Our target is a dehydrogenase from Desulfurella, or possibly just one domain of it. The site is largely helical and runs from the target's N-terminus across neighboring helices, mixing hydrophobic side chains with amides and acids.

Here is the target: MQTFDITKIINQNAQELENTMKTVFEALLSMTDEEKFNNLKNLIMEVAKNATDDQYVKLCKVNLKLASNLDKETLKAFLKLRMSVSSALPQELAQKDSMLLKQALDESDKSIKQKIEAAM

And here is our starting design, an 83-residue minibinder: ELESIIRALESAAERVKNPKTYRSLKRIIRLAKRLLRRLNGDDYDDEDDEDDVGFSSLSSSTKRNAILALVYLAARILAQANQ

Predicted structure:
Amino acid sequence: MQTFDITKIINQNAQELENTMKTVFEALLSMTDEEKFNNLKNLIMEVAKNATDDQYVKLCKVNLKLASNLDKETLKAFLKLRMSVSSALPQELAQKDSMLLKQALDESDKSIKQKIEAAM
Amino acid sequence: ELESIIRALESAAERVKNPKTYRSLKRIIRLAKRLLRRLNGDDYDDEDDEDDVGFSSLSSSTKRNAILALVYLAARILAQANQ
């Protein structure tokens, strides 16, 4: 039986990765706040453990693109959640997360970056 | 294999007492079942579901990866509910 492997998901082509993560977003948004936090934290720790920095940035860029398609209120709530999870990571991982998220945002399309920054 | 895992998750979800957690699990399981039907080549007879274009056009590998991700999320919710 094939088990969950975040690097296999990340290594899909851009459209496949976007579609996979769209499904993940839909599931995540249907969760309670506690479930969202715990699952998002677990996912981020799996990525930090198993992915290269380039893979980390690639996944973050896809997730920022998907988040930019949310309505304004949902986007604000998601960003607040995402930052609270980052703050709860072990210090070394929180520093890595902050640096690579900034890189992903800077590498995103201007319209995506503007929308994310306006909702922060 | 995926079908049996999804059935096990569904059975475990029925034992969850918290109604919000139960709803979260059922939504995730419903998504996984939909993807599994598409993966197995099952006919989607309801063509008024044009919003499902993204699911039906996904490669088998992508569908499988999405199902595995959903299974992972549901399992984590169940683990937390049992603590």
């Amino acid at each position: 039986m094939q088990t969950f492997d975040i690097t296999k998901i990340i290594n899909q082509n851009a459209q496949e990765l976007e579609n996979t993560m769209k499904t993940v977003f839909e599931a995540l948004l249907s969760m309670t706040d506690e479930e969202k936090f715990n699952n998002l934290k677990n996912l981020i720790m799996e990525v930090a453990k198993n992915a290269t920095d380039d893979q980390y940035v690639k996944l973050c860029k896809v997730n920022l693109k998907l988040a930019s398609n949310l309505d304004k209120e949902t986007l604000k709530a998601f960003l607040k959640l995402r930052m609270s999870v980052s703050s709860a990571l072990p210090q070394e991982l929180a520093q890595k997360d902050s640096m690579l998220l900034k890189q992903a945002l800077d590498e995103s399309d201007k319209s995506i970056k503007q929308k994310i920054e306006a909702a922060m | 294999e995926l079908e049996s895992i999804i059935r096990a998750l569904e059975s475990a979800a029925e034992r969850v007492k918290n109604p919000k957690t139960y709803r979260s699990l059922k939504r995730i399981i419903r998504l996984a079942k939909r993807l599994l039907r598409r993966l197995n080549g099952d006919d989607y007879d309801d063509e008024d579901d044009e919003d499902d274009v993204g699911f039906s056009s996904l490669s088998s590998s992508t569908k499988r990866n999405a199902i595995l991700a959903l299974v992972y999320l549901a399992a984590r919710i169940l683990a937390q509910a049992n603590q």

Every structure and every effect on binding you will hear about is computed, not measured. Each candidate is built on the best design so far, which I call the baseline.

## Candidate 1: L2T + K20L + L70M

In the binder, Leu2 has no steady contact, Lys20 grazes target Thr32, and Leu70, in helix 4, rests on target Thr23. If you make these replacements, predicted binding goes down. Thr2 stays free, Leu20 meets target Thr32, and Met70 extends to target Val24 and Ala27, while binder Leu73 loses target Leu43. The added contacts don't explain the decline, and we keep the starting design.

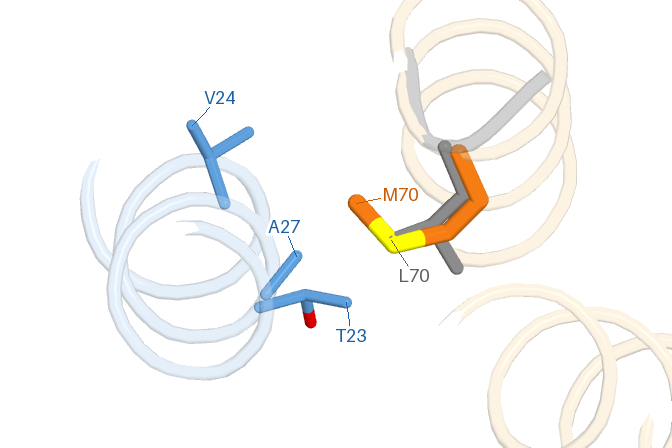
L70M beside target Thr23, Val24 and Ala27, with the old side chain gray, the new one orange and target residues blue. The close-ups each come from a single predicted structure, whose polar contacts are dashed; the text follows the consensus of the predictions, so the two can differ.

## Candidate 2: R76N

Binder Arg76, in helix 4, only brushes target Asn39 and Asn42. Following R76N, the complex shows greatly improved predicted binding. Asn76 hydrogen-bonds to both asparagines, and binder Tyr72 and Leu73 pick up hydrogen bonds nearby. A short amide, able to donate and accept, probably fits these partners better than a long, charged arginine. This becomes the baseline.

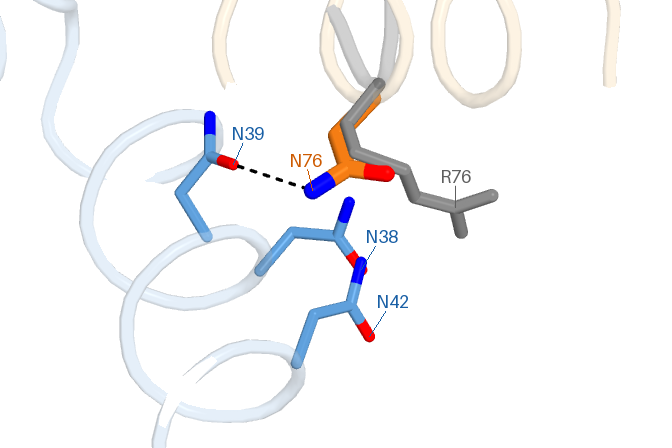
R76N with target Asn38, Asn39 and Asn42.

## Candidate 3: E1M + N65Q + Q80N

Binder Glu1 skims the target's N-terminus, Asn65 touches target Ile9 and hydrogen-bonds to Gln12, and Gln80 bonds to the target's Glu34 backbone. The binder bearing these replacements performs like the baseline in the prediction. Its Met1 remains peripheral, and Gln65 and Asn80 both lose their hydrogen bonds, which seem dispensable in this combination. The baseline stays.

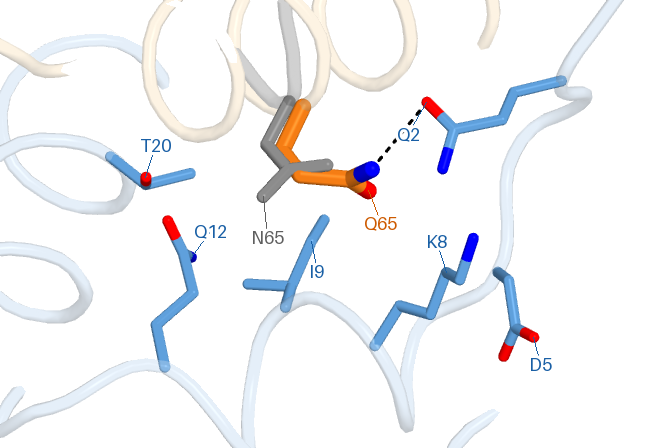
N65Q among target residues including Lys8, Ile9 and Gln12.

## Candidate 4: L68A

Binder Leu68, in helix 4, leans on target Gln2. Honestly, the L68A mutant looks like a wash in the model. Ala68 just reaches target Phe4, so the leucine's bulk probably contributes little at this edge. We keep leucine.

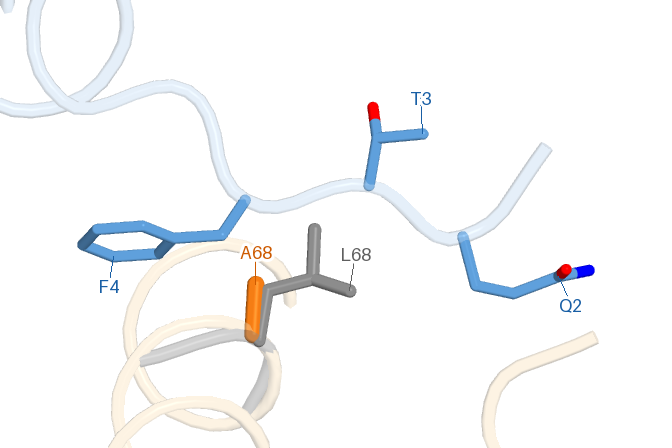
L68A beside target Gln2, Thr3 and Phe4.

## Candidate 5: L31M + A69R + L70M

Binder Leu31, in helix 2, touches target Thr23 and Glu26, while Ala69 sits against target Phe4 and Leu70 against Thr23. If you make these replacements, predicted binding falls sharply. The model can no longer place the binder reliably. Arginine may be too large and charged for the alanine's spot, but we can't separate the three effects, and none is kept.

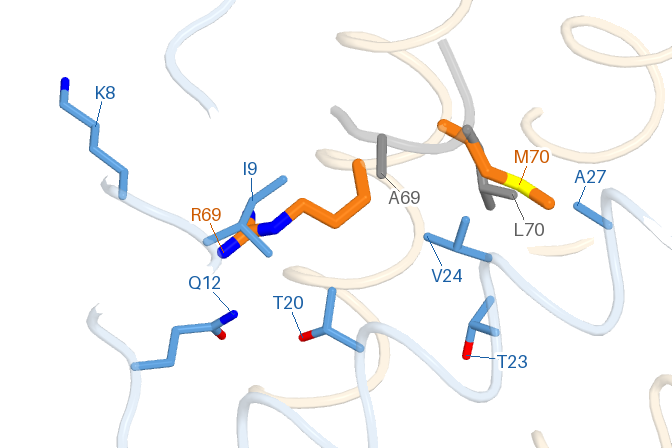
A69R and L70M among target residues including Ile9, Thr20, Thr23 and Val24.

## Candidate 6: S24L

Binder Ser24, in helix 2, hydrogen-bonds to target Glu35. Following S24L, predicted binding is severely impaired. Again, no dependable arrangement of the complex emerges. Leucine removes the hydroxyl and puts greasy bulk beside a carboxylate, and either could be the cause. Serine stays.

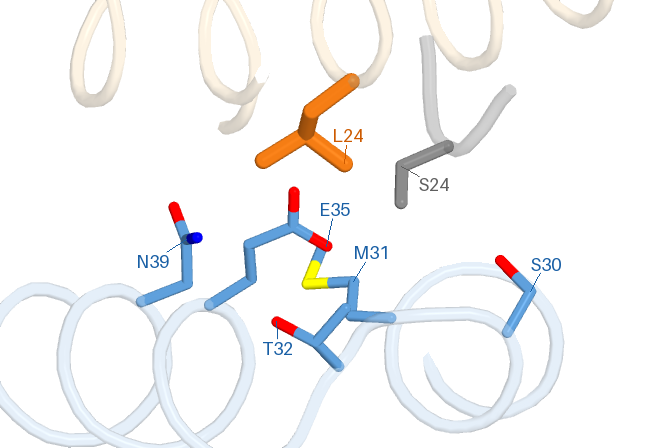
S24L near target Ser30, Met31 and Glu35.

## Candidate 7: L31H

Binder Leu31 lies across target Thr23 and Glu26. The binder bearing L31H is predicted to match the baseline. His31 touches both only lightly, while binder Arg27 gains a hydrogen bond to the target's Ser30 backbone. Close hydrophobic contact seems optional here, and we leave the baseline alone.

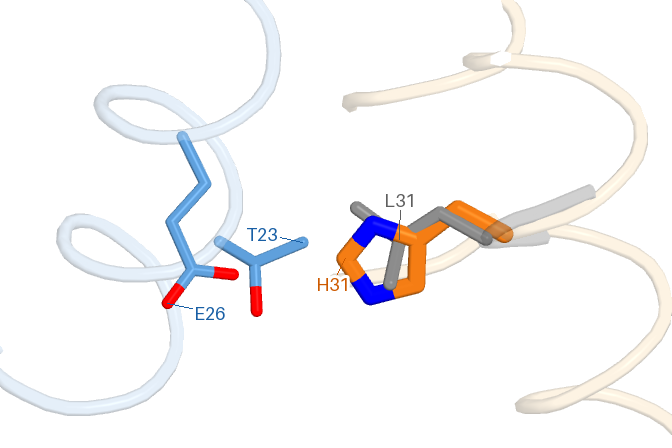
L31H with target Thr23 and Glu26.

## Candidate 8: R64L

Binder Arg64, in helix 4, makes glancing contact with target Gln2. Honestly, R64L looks like no change in computed binding. Leu64 is just as loosely engaged, which suggests the charge does little at this rim. We keep arginine.

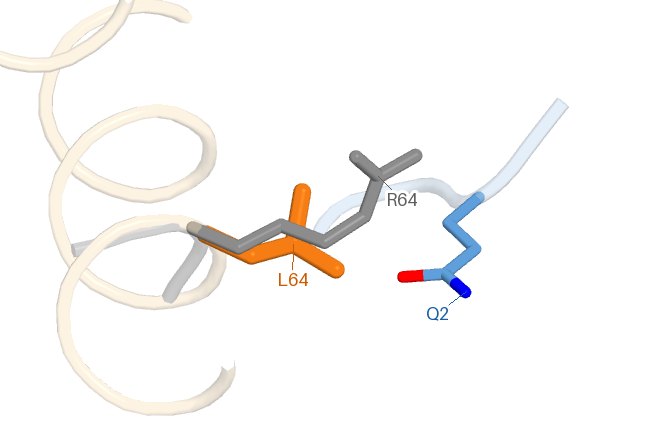
R64L beside target Gln2.

## Candidate 9: L73Y

Binder Leu73 nestles among target Val24, Met31 and Asn39, with its backbone hydrogen-bonded to Asn39. If you make L73Y, predicted binding drops steeply. Tyr73 adds target Ala27 and Leu28 and bonds to the Val24 backbone. But its own backbone bond disappears, and binder Asn76 loses its bond to target Asn42. The rigid ring probably pries its neighbors away despite touching more, and we drop it.

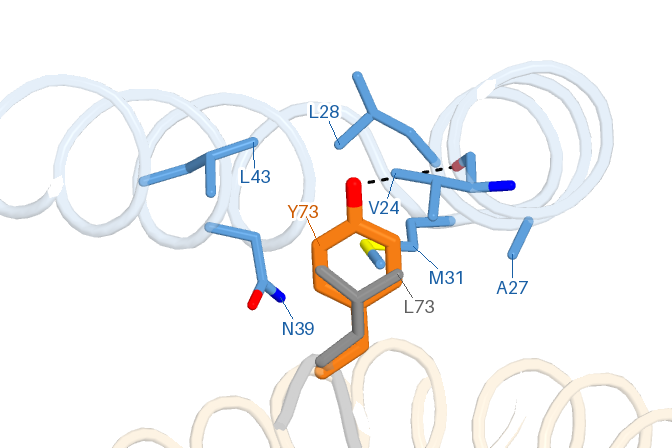
L73Y among target Val24, Ala27, Leu28, Met31 and Asn39.

## Candidate 10: I5E + T62D + L73M

Binder Ile5 touches target Met1, Thr62 hovers near target Gln12 and Glu16, and Leu73 occupies that same hydrophobic patch. Following these replacements, the complex shows improved predicted binding.

Met73 reaches target Ala27 and Leu28, as tyrosine did, yet keeps the backbone bond to Asn39, perhaps because a flexible chain adapts where a ring cannot. Asp62 hydrogen-bonds to target Gln12, though it sits near the like charge of Glu16, and Glu5 makes only faint contact. Binder Arg34 also gains a salt bridge with target Glu26. We can't credit any single replacement, and all three enter the baseline.

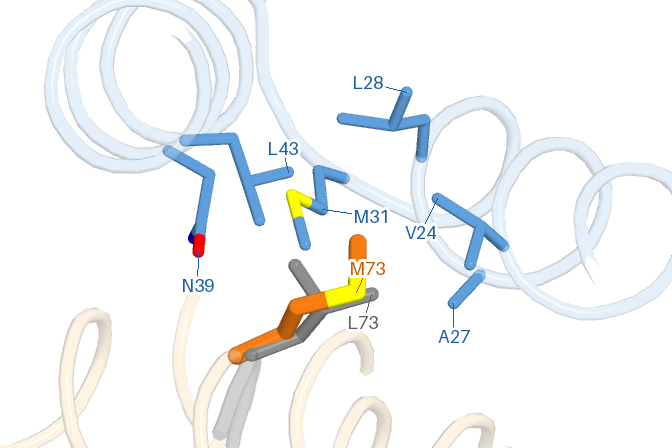
L73M among target Val24, Ala27, Leu28, Met31 and Asn39.

## Candidate 11: E1A + I28L + A66L

Binder Glu1 grazes target Gln2, Ile28 rests on target Met31, and Ala66 skims target Thr20 and Thr23. The binder bearing these replacements comes out level with the baseline in the model. Ala1 stays marginal, Leu28 switches to target Ala27, and Leu66 settles against both threonines. The surface seems to accommodate this reshuffling without rewarding it, so the baseline holds.

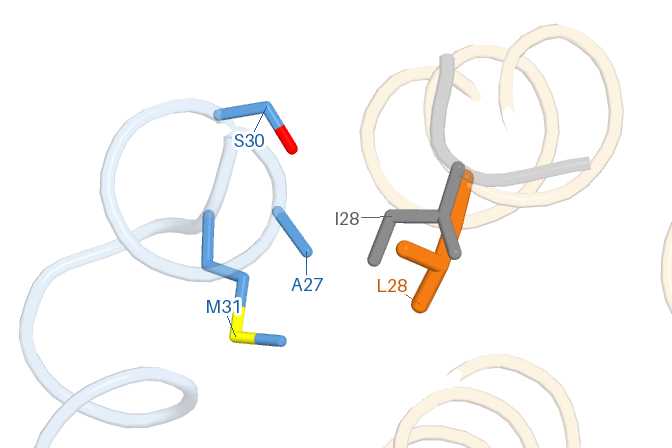
I28L with target Ala27, Ser30 and Met31.

## Candidate 12: L35Q + A69G + I77V

Binder Leu35 contacts target Thr23, Ala69 meets target Phe4, and Ile77 lies against target Met31 and Glu35. Honestly, this mutant looks like a big step backward in predicted binding. The binder shifts position, Gln35 loses steady contact, Gly69 leaves target Phe4, and Val77 retains only light contact. Each replacement removes hydrophobic surface, and glycine can loosen a helix, so together they may unseat the binder. None is kept.

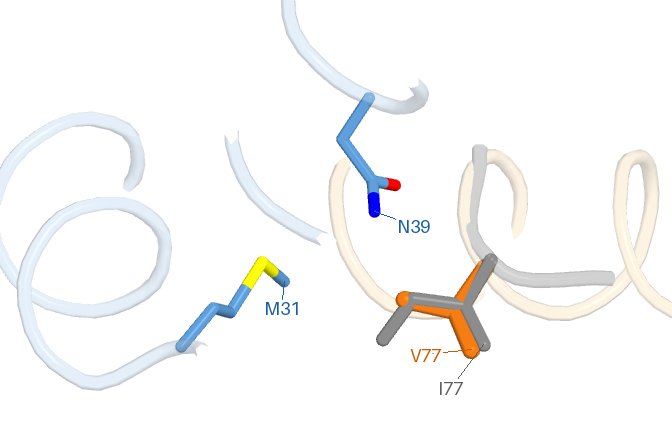
I77V with target Met31 and Asn39, with the old binder laid onto the new pose.

## Candidate 13: N65Q

In the present baseline, binder Asn65 rests against target Lys8. If you make N65Q alone, predicted binding stays put. Gln65 keeps that contact, suggesting either amide length will do. Asparagine stays.

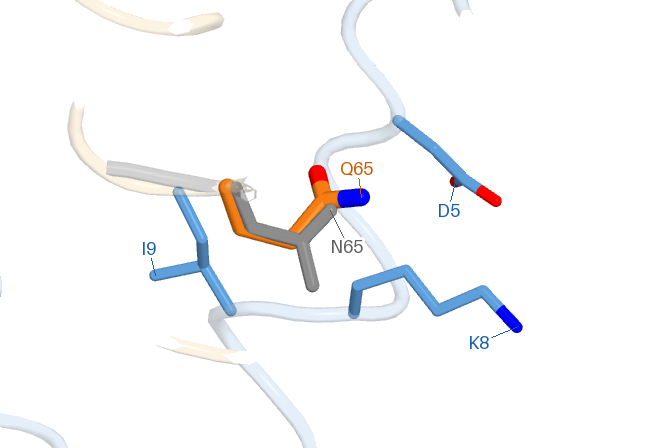
N65Q near target Asp5, Lys8 and Ile9.

## Candidate 14: G54S

Binder Gly54, in helix 3, brushes target Asn19. Following G54S, predicted binding is essentially unchanged. Ser54 sits closer against Asn19 and hydrogen-bonds to target Lys22. A bond at the margin may be worth little when water competes for it, and we keep glycine.

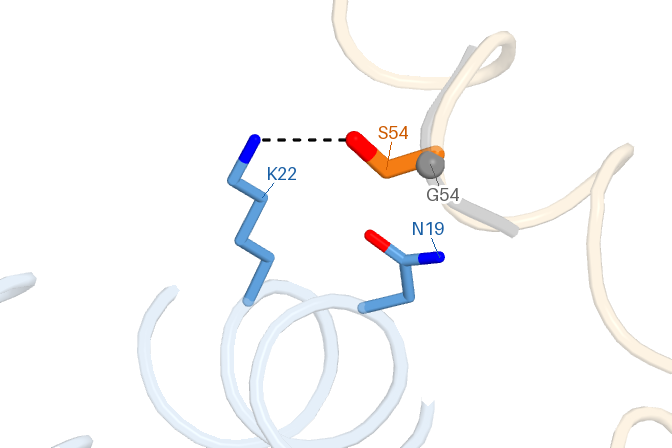
G54S with target Asn19 and Lys22.

## Candidate 15: T21K + D62Y + A66H

Binder Thr21 grazes target Glu35, Asp62 bonds to target Gln12, and Ala66 lies near target Thr20 and Thr23. The binder bearing these replacements falls far short of the baseline in the prediction. Lys21 forms a salt bridge with target Glu34, Tyr62 touches target Glu16, and His66 meets target Thr20. However, the bond from position 62 is gone, as is binder Arg34's bridge to target Glu26. The two rings may disturb how the helices sit, and we keep the baseline.

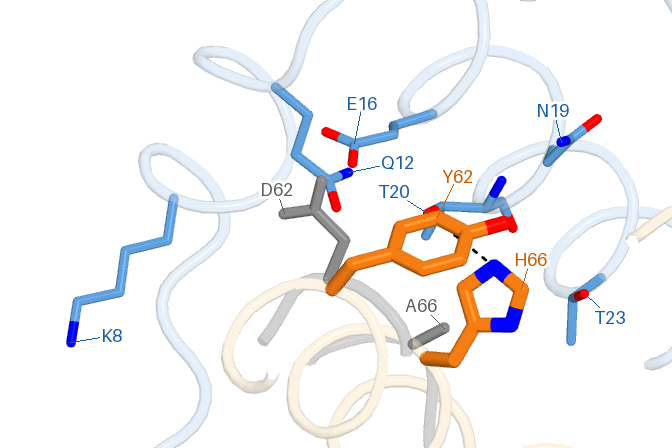
D62Y and A66H among target residues including Gln12, Glu16, Thr20 and Thr23.

## Candidate 16: E1R + D62M + A69E

Binder Glu1 skims target Gln2, Asp62 bonds to target Gln12, and Ala69 abuts target Phe4. Honestly, this mutant looks like a major setback in computed binding. Arg1 finds no steady partner, Met62 touches Gln12 without the hydrogen bond, and Glu69 presses a charge against Phe4. That mismatch is a plausible cause, though it isn't isolated from the lost bond. The baseline stands.

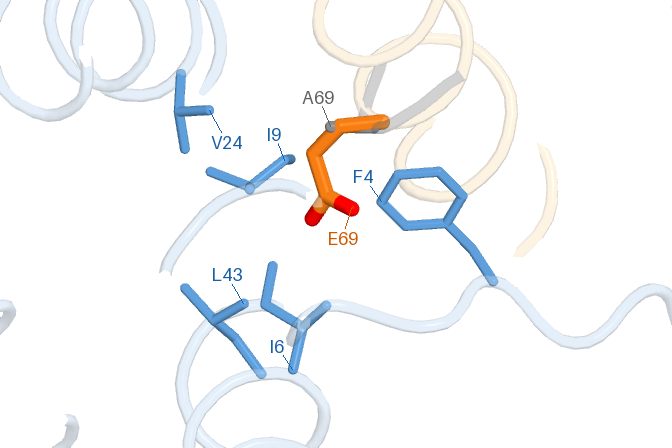
A69E among target Phe4, Ile6, Ile9, Val24 and Leu43.

## Candidate 17: Q80V

Binder Gln80, late in helix 4, hydrogen-bonds to the target's Glu34 backbone and touches Asn38. If you make Q80V, predicted binding goes down. Val80 scarcely reaches either. Since Asn80 also lost the bond but was tolerated in combination, the trouble may be a branched, nonpolar side chain in polar surroundings. Glutamine stays.

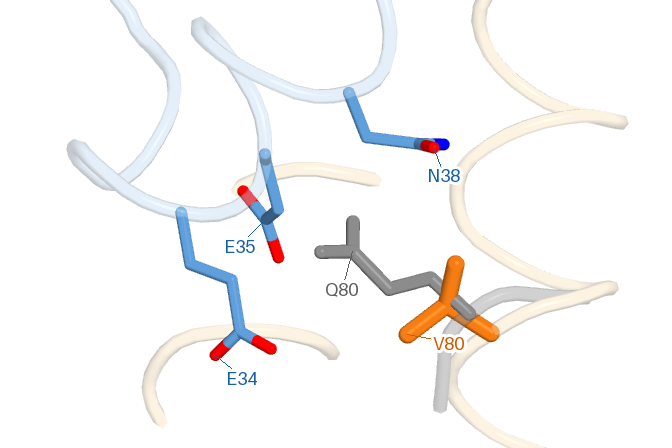
Q80V with target Glu34, Glu35 and Asn38.

## Candidate 18: L68E

Binder Leu68 now touches target Gln2 and Phe4. Following L68E, the complex shows much the same predicted binding. Glu68 only grazes target Thr3 and Phe4. Together with the alanine result, this suggests a forgiving edge position, and we keep leucine.

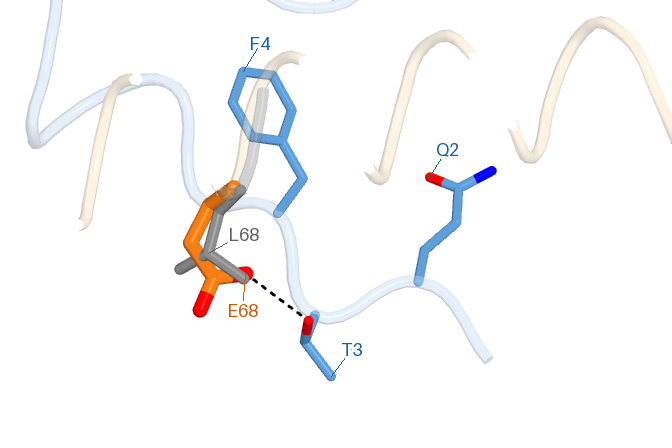
L68E beside target Gln2, Thr3 and Phe4.

## What this target wants

The best design is candidate 10, carrying I5E + T62D + L73M + R76N, and it is predicted to bind far better than the start.

Here is its sequence: ELESEIRALESAAERVKNPKTYRSLKRIIRLAKRLLRRLNGDDYDDEDDEDDVGFSSLSSSDKRNAILALVYMAANILAQANQ

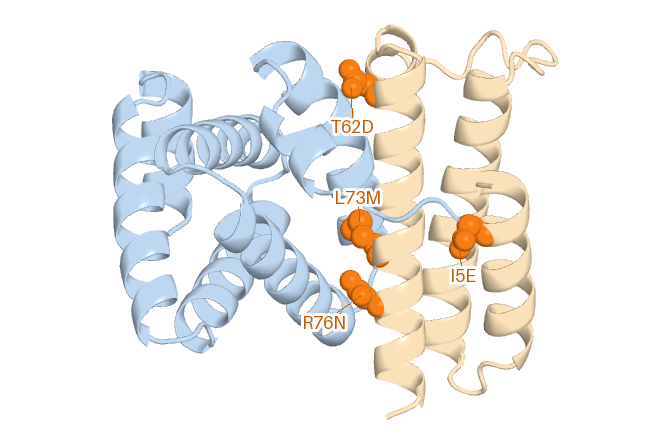
The whole final complex, with the target pale blue, the binder pale orange and side chains that differ from the start as orange spheres.

So what do the predictions favor? Binder helices 2 and 4 carry most of the interface. The clearest preferences are a short amide at binder position 76, facing target Asn39, and serine at 24, bonding to target Glu35. At 73, they favor a flexible hydrophobic side chain against target Val24, Ala27, Leu28 and Met31, and at 80, a polar amide near target Glu34 and Asn38.

With less certainty, because these were only changed in groups, they favor alanine at binder position 69 against target Phe4, aspartate at 62 by target Gln12, and hydrophobic side chains at 35 and 77. Binder positions 31, 54, 64, 65 and 68 tolerate the single replacements tried.

The predictions argue against leucine at 24, tyrosine at 73, valine at 80 and probably a charge at 69. Extra contacts seem to help only when the rest of the interface stays seated.